The target is a thioredoxin domain-containing protein.

Target sequence: MNGKVSRNPMSIRTHLQSKDLERIQDNYIIFGYTPFCGTCKLAEKMLDIVNMSLKLDILKLDLNYYESLSTQYKISSVPVLIIVKDNEVVDTIFRFESVTSIYEILSKSIDE

Starting nanobody, numbered sequentially along the chain: EVQLVESGGGLVQPGGSLTLSCAASGFTFSRSSLAWYRQAPGKKRELVAGIFRTGRTYYADSVKGRFTISRDNAKNSVYLQMNSLRAEDTAVYYCAASVKDPDGGSERQYWGQGTLVTVSS

Co-folded model of the target and the binder:
């Protein structure tokens, strides 16, 4: 069912800024953080390690400047990974347990 | 239940001063990081000042030297002393908290409802 919201479609791109749109295509990852979040710093280090191998397109967004994104996708905790495929959100991950677990999640998103 | 309640906003003349207060409840205050944001009509919300659990502070360039953030862990409160106010400081000011979850994997973000500051001659 969740291919379209019952109201007018609101693609994830409508919540991004023009500078973000220049850096992405149809498949990418959003890493959401806030500046006063120590847990976010650790999660970012894990993500960077994973991405040295996977080389995915990652937007790192300070969610204070993306309020409509947070509202639409019910994001009230950071850090968060949002996996986007074909311009649709396919997964939202709030737990950054280990480099290995993040690698597995993101590897599967590449392979489908 | 987590609550952040701002107070101290109002109308002030350019060059004047105000102290904003934010009273917090529903979490262990001494283990939170706290910040003040502001949003003027038609503009993006912007970070004004922040204070970490350690007491270390941050200020946006636009307010440096004029604003001072402080916290009182005994009163579960964070304050913003605003001096030498200018018309461009007119905005709704929001208190925000980043509170580490017990599991250690994320931080819950909480916001107050805001208090209006109007700087006008």

Every structure and outcome here reflects a computed view of the interface, not a laboratory measurement.

The first design, E107H, changes a CDR3 glutamate that rests against target C37 and T39. It hydrogen bonds to the target's G38 and T39 backbone and T39 side chain, and pairs its own backbone with target V78. For this variant, predicted affinity declines. No reliable bound pose emerges, but histidine probably cannot reproduce the carboxylate's hydrogen bonds. The starting nanobody remains the parent sequence, the best so far, on which each new design is built.

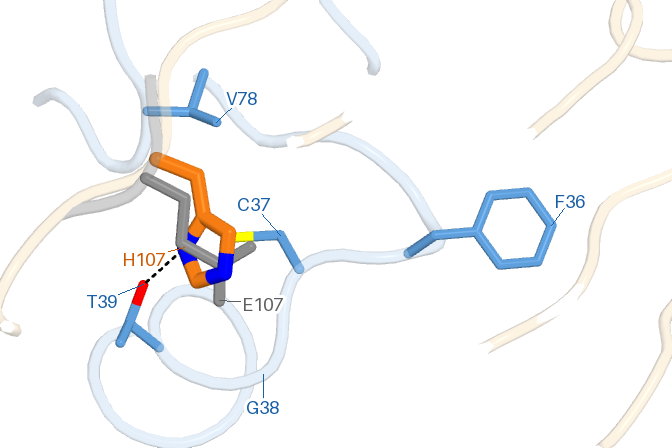
E107H beside target F36, C37, G38, T39 and V78, with the old side chain gray, the new one orange and target residues blue. Here and below, any dashes link polar atoms that lie close in one sampled model; a bond that most other predictions lack is treated as absent in the text.

R108E reverses the charge of the next CDR3 residue, which only grazes target S76 and S77. The replacement is a predicted loss for binding. The complex is too uncertain to read, and such light original contacts do not explain the result.

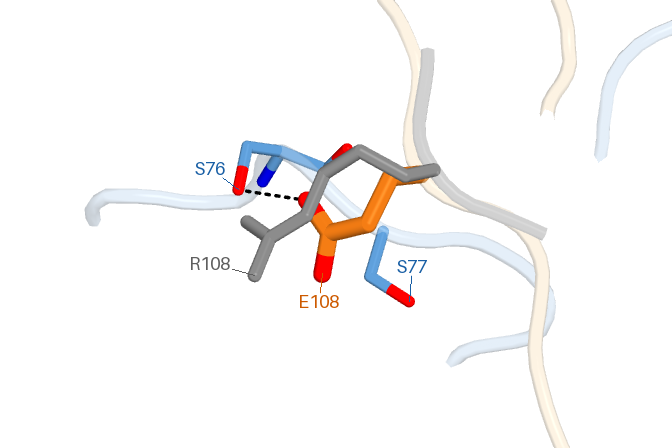
R108E beside target S76 and S77.

E107I puts a branched hydrocarbon in place of the glutamate that bonds to target G38 and T39. Applied to the parent sequence, it is predicted to disfavor binding. The nanobody cannot be placed with confidence. Those target residues begin a helix, where exposed backbone NH groups generally welcome an acceptor, and isoleucine's lack of one is the likely trouble.

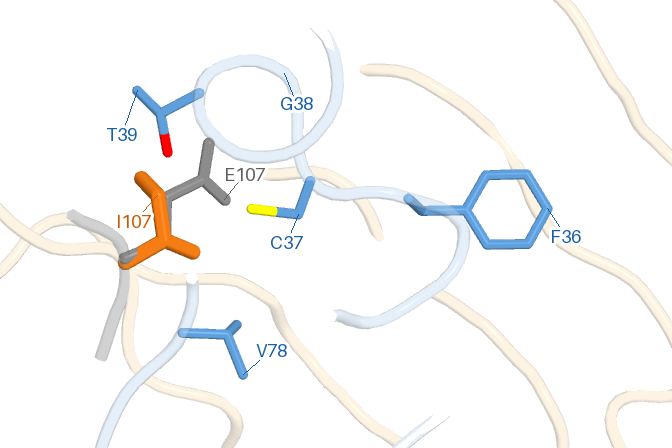
E107I with target F36, C37, G38, T39 and V78.

Y58W enlarges a CDR2 ring that lies against target F36. Introducing it leaves modelled affinity about the same. Tryptophan still meets F36, while binder L47 gains contact with target P35 and binder S98 loses its hydrogen bond to the F36 backbone. The larger ring seems to bring no net benefit, and the parent sequence stands.

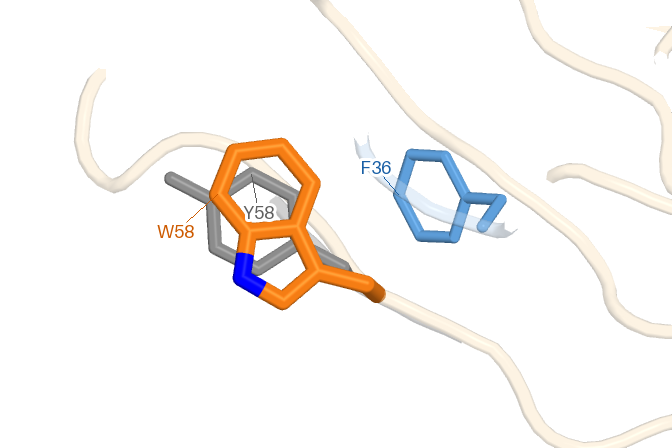
Y58W next to target F36.

R108Q removes the charge from the arginine that brushes target S76 and S77. For this variant, computed affinity holds steady. Glutamine touches the serines just as lightly, and again binder L47 reaches target P35 while binder S98 releases target F36. The positive charge appears dispensable.

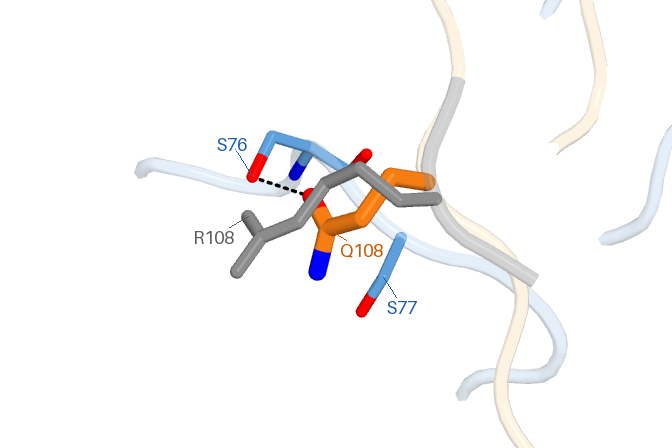
R108Q near target S76 and S77.

S33K places a long, charged side chain in CDR1, where serine sits against target F36. It is a loss for predicted binding. There is no dependable pose to inspect, though I suspect lysine is too large for the space beside the target's ring.

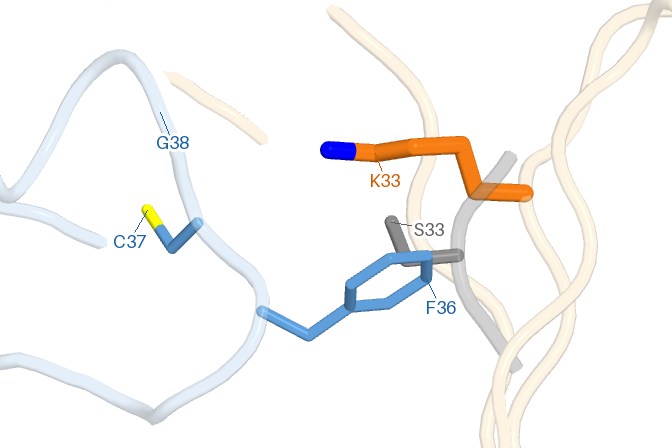
S33K alongside target F36, C37 and G38.

R108A cuts the arginine skimming target S76 and S77 back to a methyl group. In the parent sequence, it is predicted to be binding-neutral. Alanine keeps the same marginal contact. Since glutamine is also tolerated, glutamate's penalty probably comes from adding negative charge rather than from losing arginine.

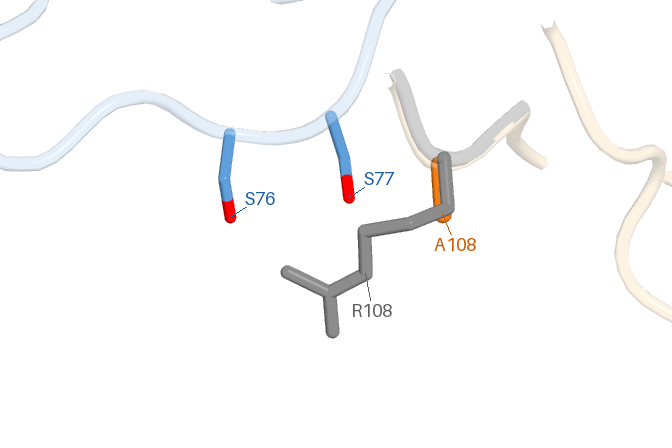
R108A with target S76 and S77.

Y58M exchanges the CDR2 tyrosine on target F36 for a flexible thioether. Introducing it leaves expected affinity essentially unchanged. Methionine leans on F36 too, suggesting that this contact needs nonpolar surface but no ring.

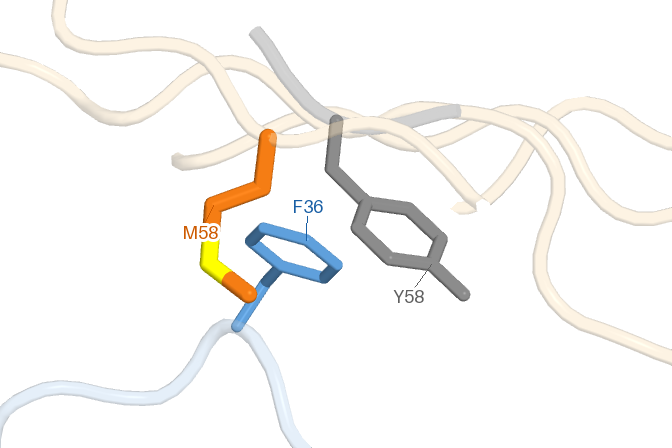
Y58M beside target F36.

K100R keeps the positive charge of a CDR3 residue that scarcely reaches target T39. Predicted affinity holds steady for this variant. Arginine stays equally peripheral, apparently finding no partner for its extra hydrogen bond donors.

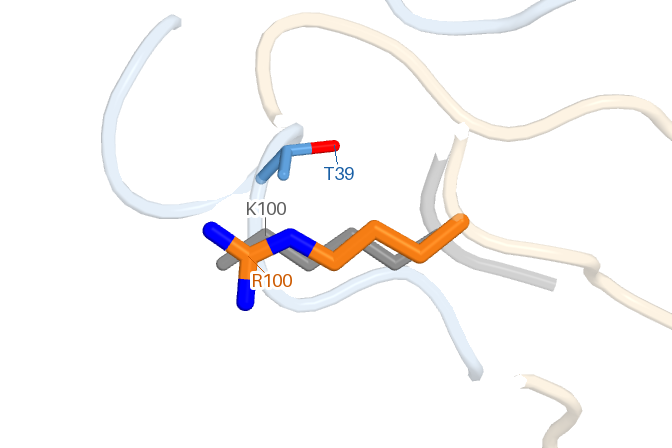
K100R near target T39.

E107Q turns the carboxylate that engages target G38 and T39 into an amide of nearly the same shape. The replacement is a modelled loss for binding. No trustworthy pose results, but the comparison is instructive: glutamine drops the charge and trades an acceptor for a donor. The start of the target helix, with its partial positive charge, seems to prefer the anion.

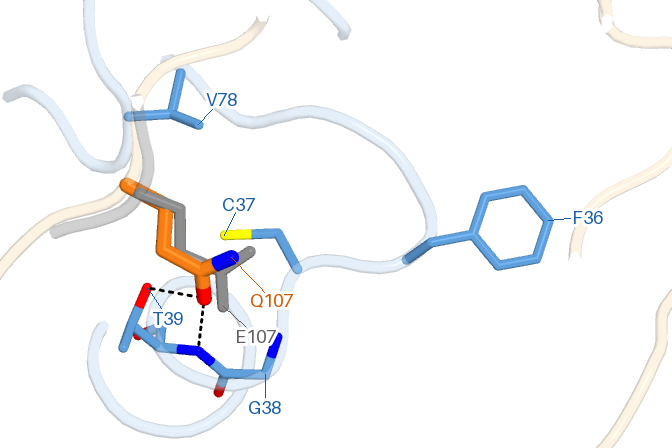
E107Q among target F36, C37, G38, T39 and V78.

S33Y gives an aromatic ring to the small CDR1 residue touching target F36. Applied to the parent sequence, it disfavors binding in the prediction. The bound arrangement is uncertain. Tyrosine and lysine differ chemically but are both much larger than serine, so crowding is the simplest reading.

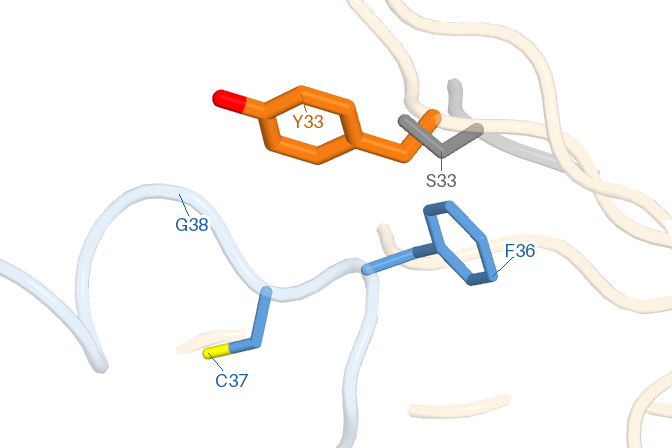
S33Y with target F36, C37 and G38.

G105Y adds a side chain where a CDR3 glycine makes only glancing contact with target T39, P79 and F94. Introducing it increases predicted affinity. The tyrosine lies against target R95 and E97, and binder L47 picks up target P35. The ring plausibly covers a stretch of target loop beyond glycine's reach. This design becomes the parent sequence.

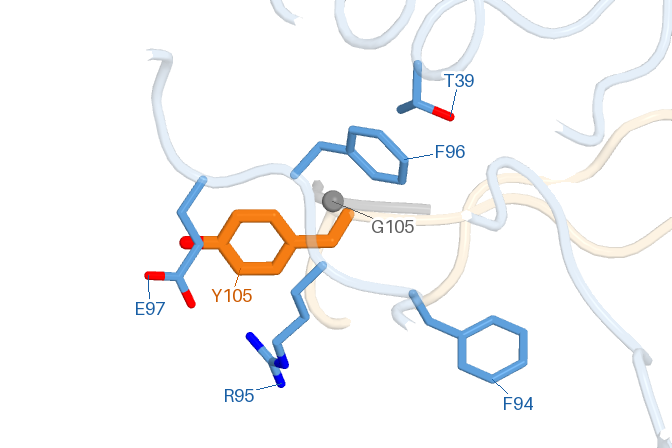
G105Y amid target T39, F94, R95, F96 and E97.

E107A, made with Y105 in place, removes the carboxylate bonded to target G38 and T39 and most of the side chain lying along target C37. For this variant, predicted affinity declines sharply. No convincing complex forms. Alanine presumably gives up packing and polar bonds together, which Y105 cannot offset.

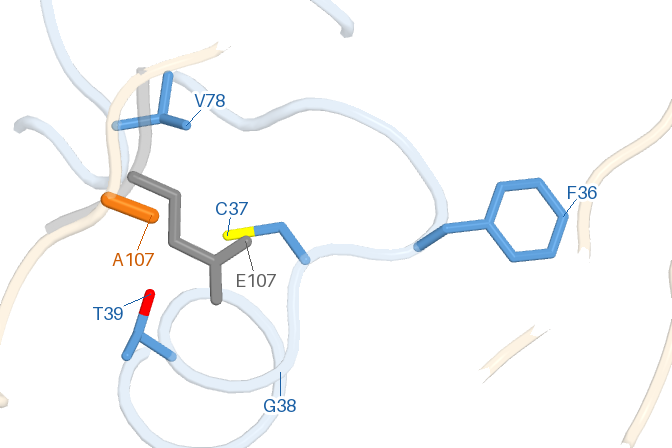
E107A beside target F36, C37, G38, T39 and V78.

F52L alters a CDR2 phenylalanine that, in the current parent sequence, contacts target F36 and K41. It is a computed loss for binding. Leucine retains F36 but no longer meets K41, so the ring's reach probably matters for spanning the two.

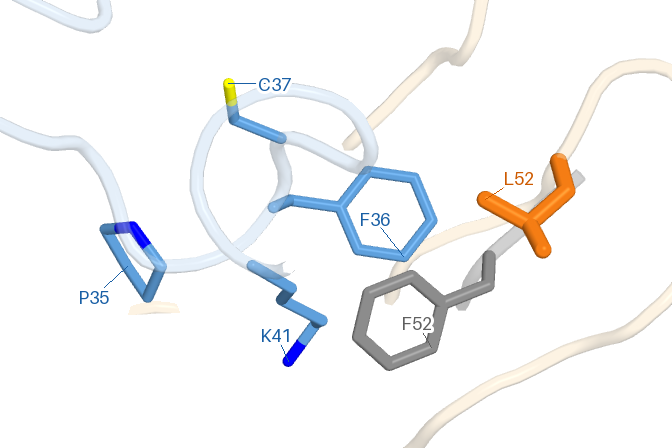
F52L with target P35, F36, C37 and K41.

Y58V shortens the other CDR2 aromatic resting on target F36. Applied to the parent sequence, it is binding-neutral as modelled. Even valine maintains the contact, reinforcing the impression that varied nonpolar shapes will serve. Tyrosine is retained.

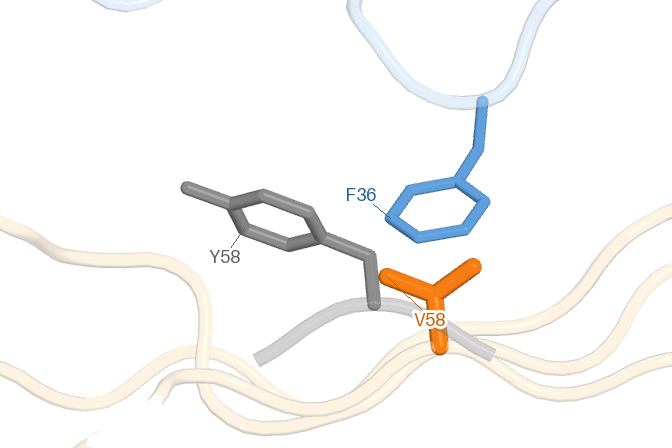
Y58V alongside target F36.

F52Y adds a hydroxyl to the ring spanning target F36 and K41. Introducing it greatly increases predicted affinity. Tyrosine keeps both contacts and hydrogen bonds to K41. Elsewhere, binder R108 settles against target S77, and binder Q109 shifts its hydrogen bond from target T34 to N64. A polar tip suits the lysine's amine and may explain the gain, although the CDR3 adjustments could contribute. The parent sequence now carries F52Y+G105Y.

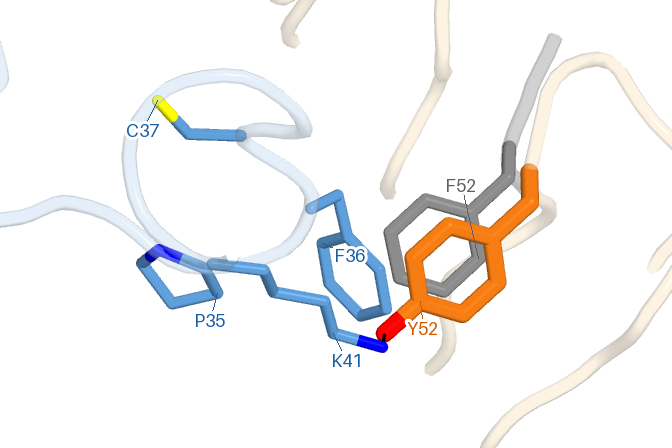
F52Y beside target P35, F36, C37 and K41.

Y105N substitutes a small amide for the ring now lying across target R95, F96 and E97. For this variant, expected affinity declines. Asparagine merely brushes target T39, P79 and R95, and binder L47 loses target P35. The resemblance to glycine supports the idea that tyrosine helps through its broad surface.

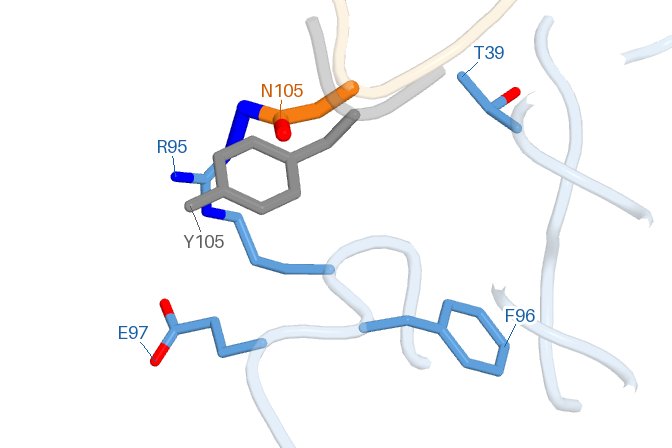
Y105N near target T39, R95, F96 and E97.

Q109R lengthens and charges a CDR3 residue that sits against target T34 and hydrogen bonds to target N64. It is a large predicted loss for binding. Arginine preserves both interactions, while binder Y52 loses its packing against target K41. These contacts hardly account for so large a drop, and the added bulk or charge may be poorly accommodated.

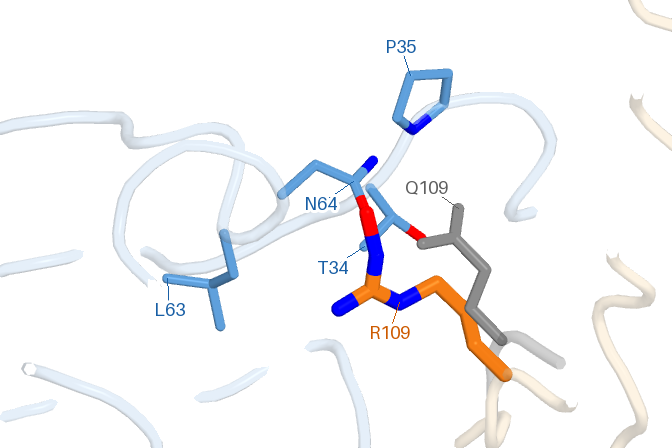
Q109R with target T34, P35, L63 and N64.

S106N extends a CDR3 serine that lightly touches target T39, S77, V78 and P79. Applied to the parent sequence, it is predicted to favor binding. Asparagine hydrogen bonds to the backbone of target V78, P79 and F94, and nestles against V78 and F94. Its amide, both donor and acceptor, seems long enough to bridge two target loops. The replacement is kept.

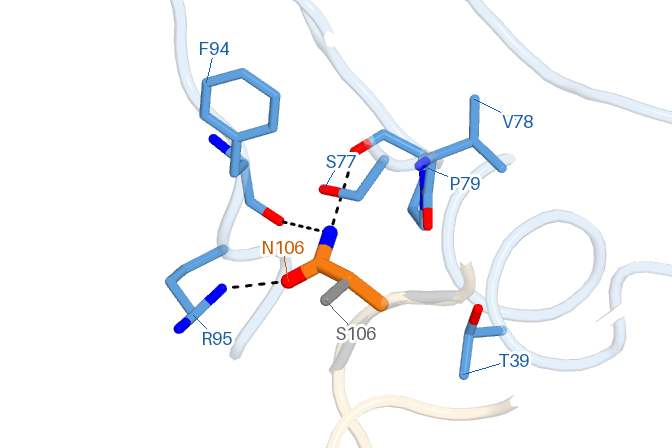
S106N among target T39, S77, V78, P79, F94 and R95.

The best design overall is F52Y+G105Y+S106N, with a confidently modelled interface and predicted binding far better than that of the start.

Its sequence: EVQLVESGGGLVQPGGSLTLSCAASGFTFSRSSLAWYRQAPGKKRELVAGIYRTGRTYYADSVKGRFTISRDNAKNSVYLQMNSLRAEDTAVYYCAASVKDPDGYNERQYWGQGTLVTVSS

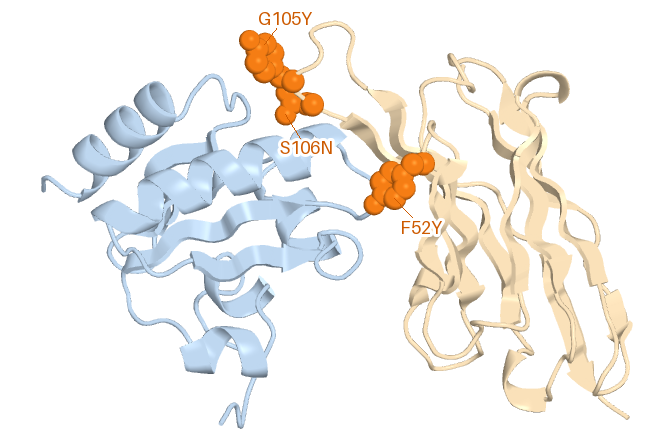
The whole final complex, with the target pale blue, the binder pale orange and the side chains of F52Y+G105Y+S106N as orange spheres.

The predictions favor a binder that surrounds target F36, here with binder S33, A35, L47, Y52 and Y58. Position 33 does better with serine than with bulky lysine or tyrosine, whereas 58 accepts nonpolar side chains of several sizes. Position 52 prefers a tyrosine that also reaches target K41. That packing persists in the final model but the hydrogen bond does not, so the hydroxyl's exact role remains uncertain.

In CDR3, the predictions favor a broad ring at 105 against target R95 and E97, an asparagine at 106 to bond with the target's loop backbone, and a glutamate at 107 to cap the helix at target G38 and T39. Glutamine suits 109, beside target T34 and N64. In the final model, binder D103 also forms a salt bridge with target R95, and binder R108 hydrogen bonds to target S76, so the earlier tolerance at 108 may not carry over. The changes to avoid, by these predictions, are removing the carboxylate at 107, giving up the rings at 52 or 105, crowding 33, and placing glutamate at 108 or arginine at 109.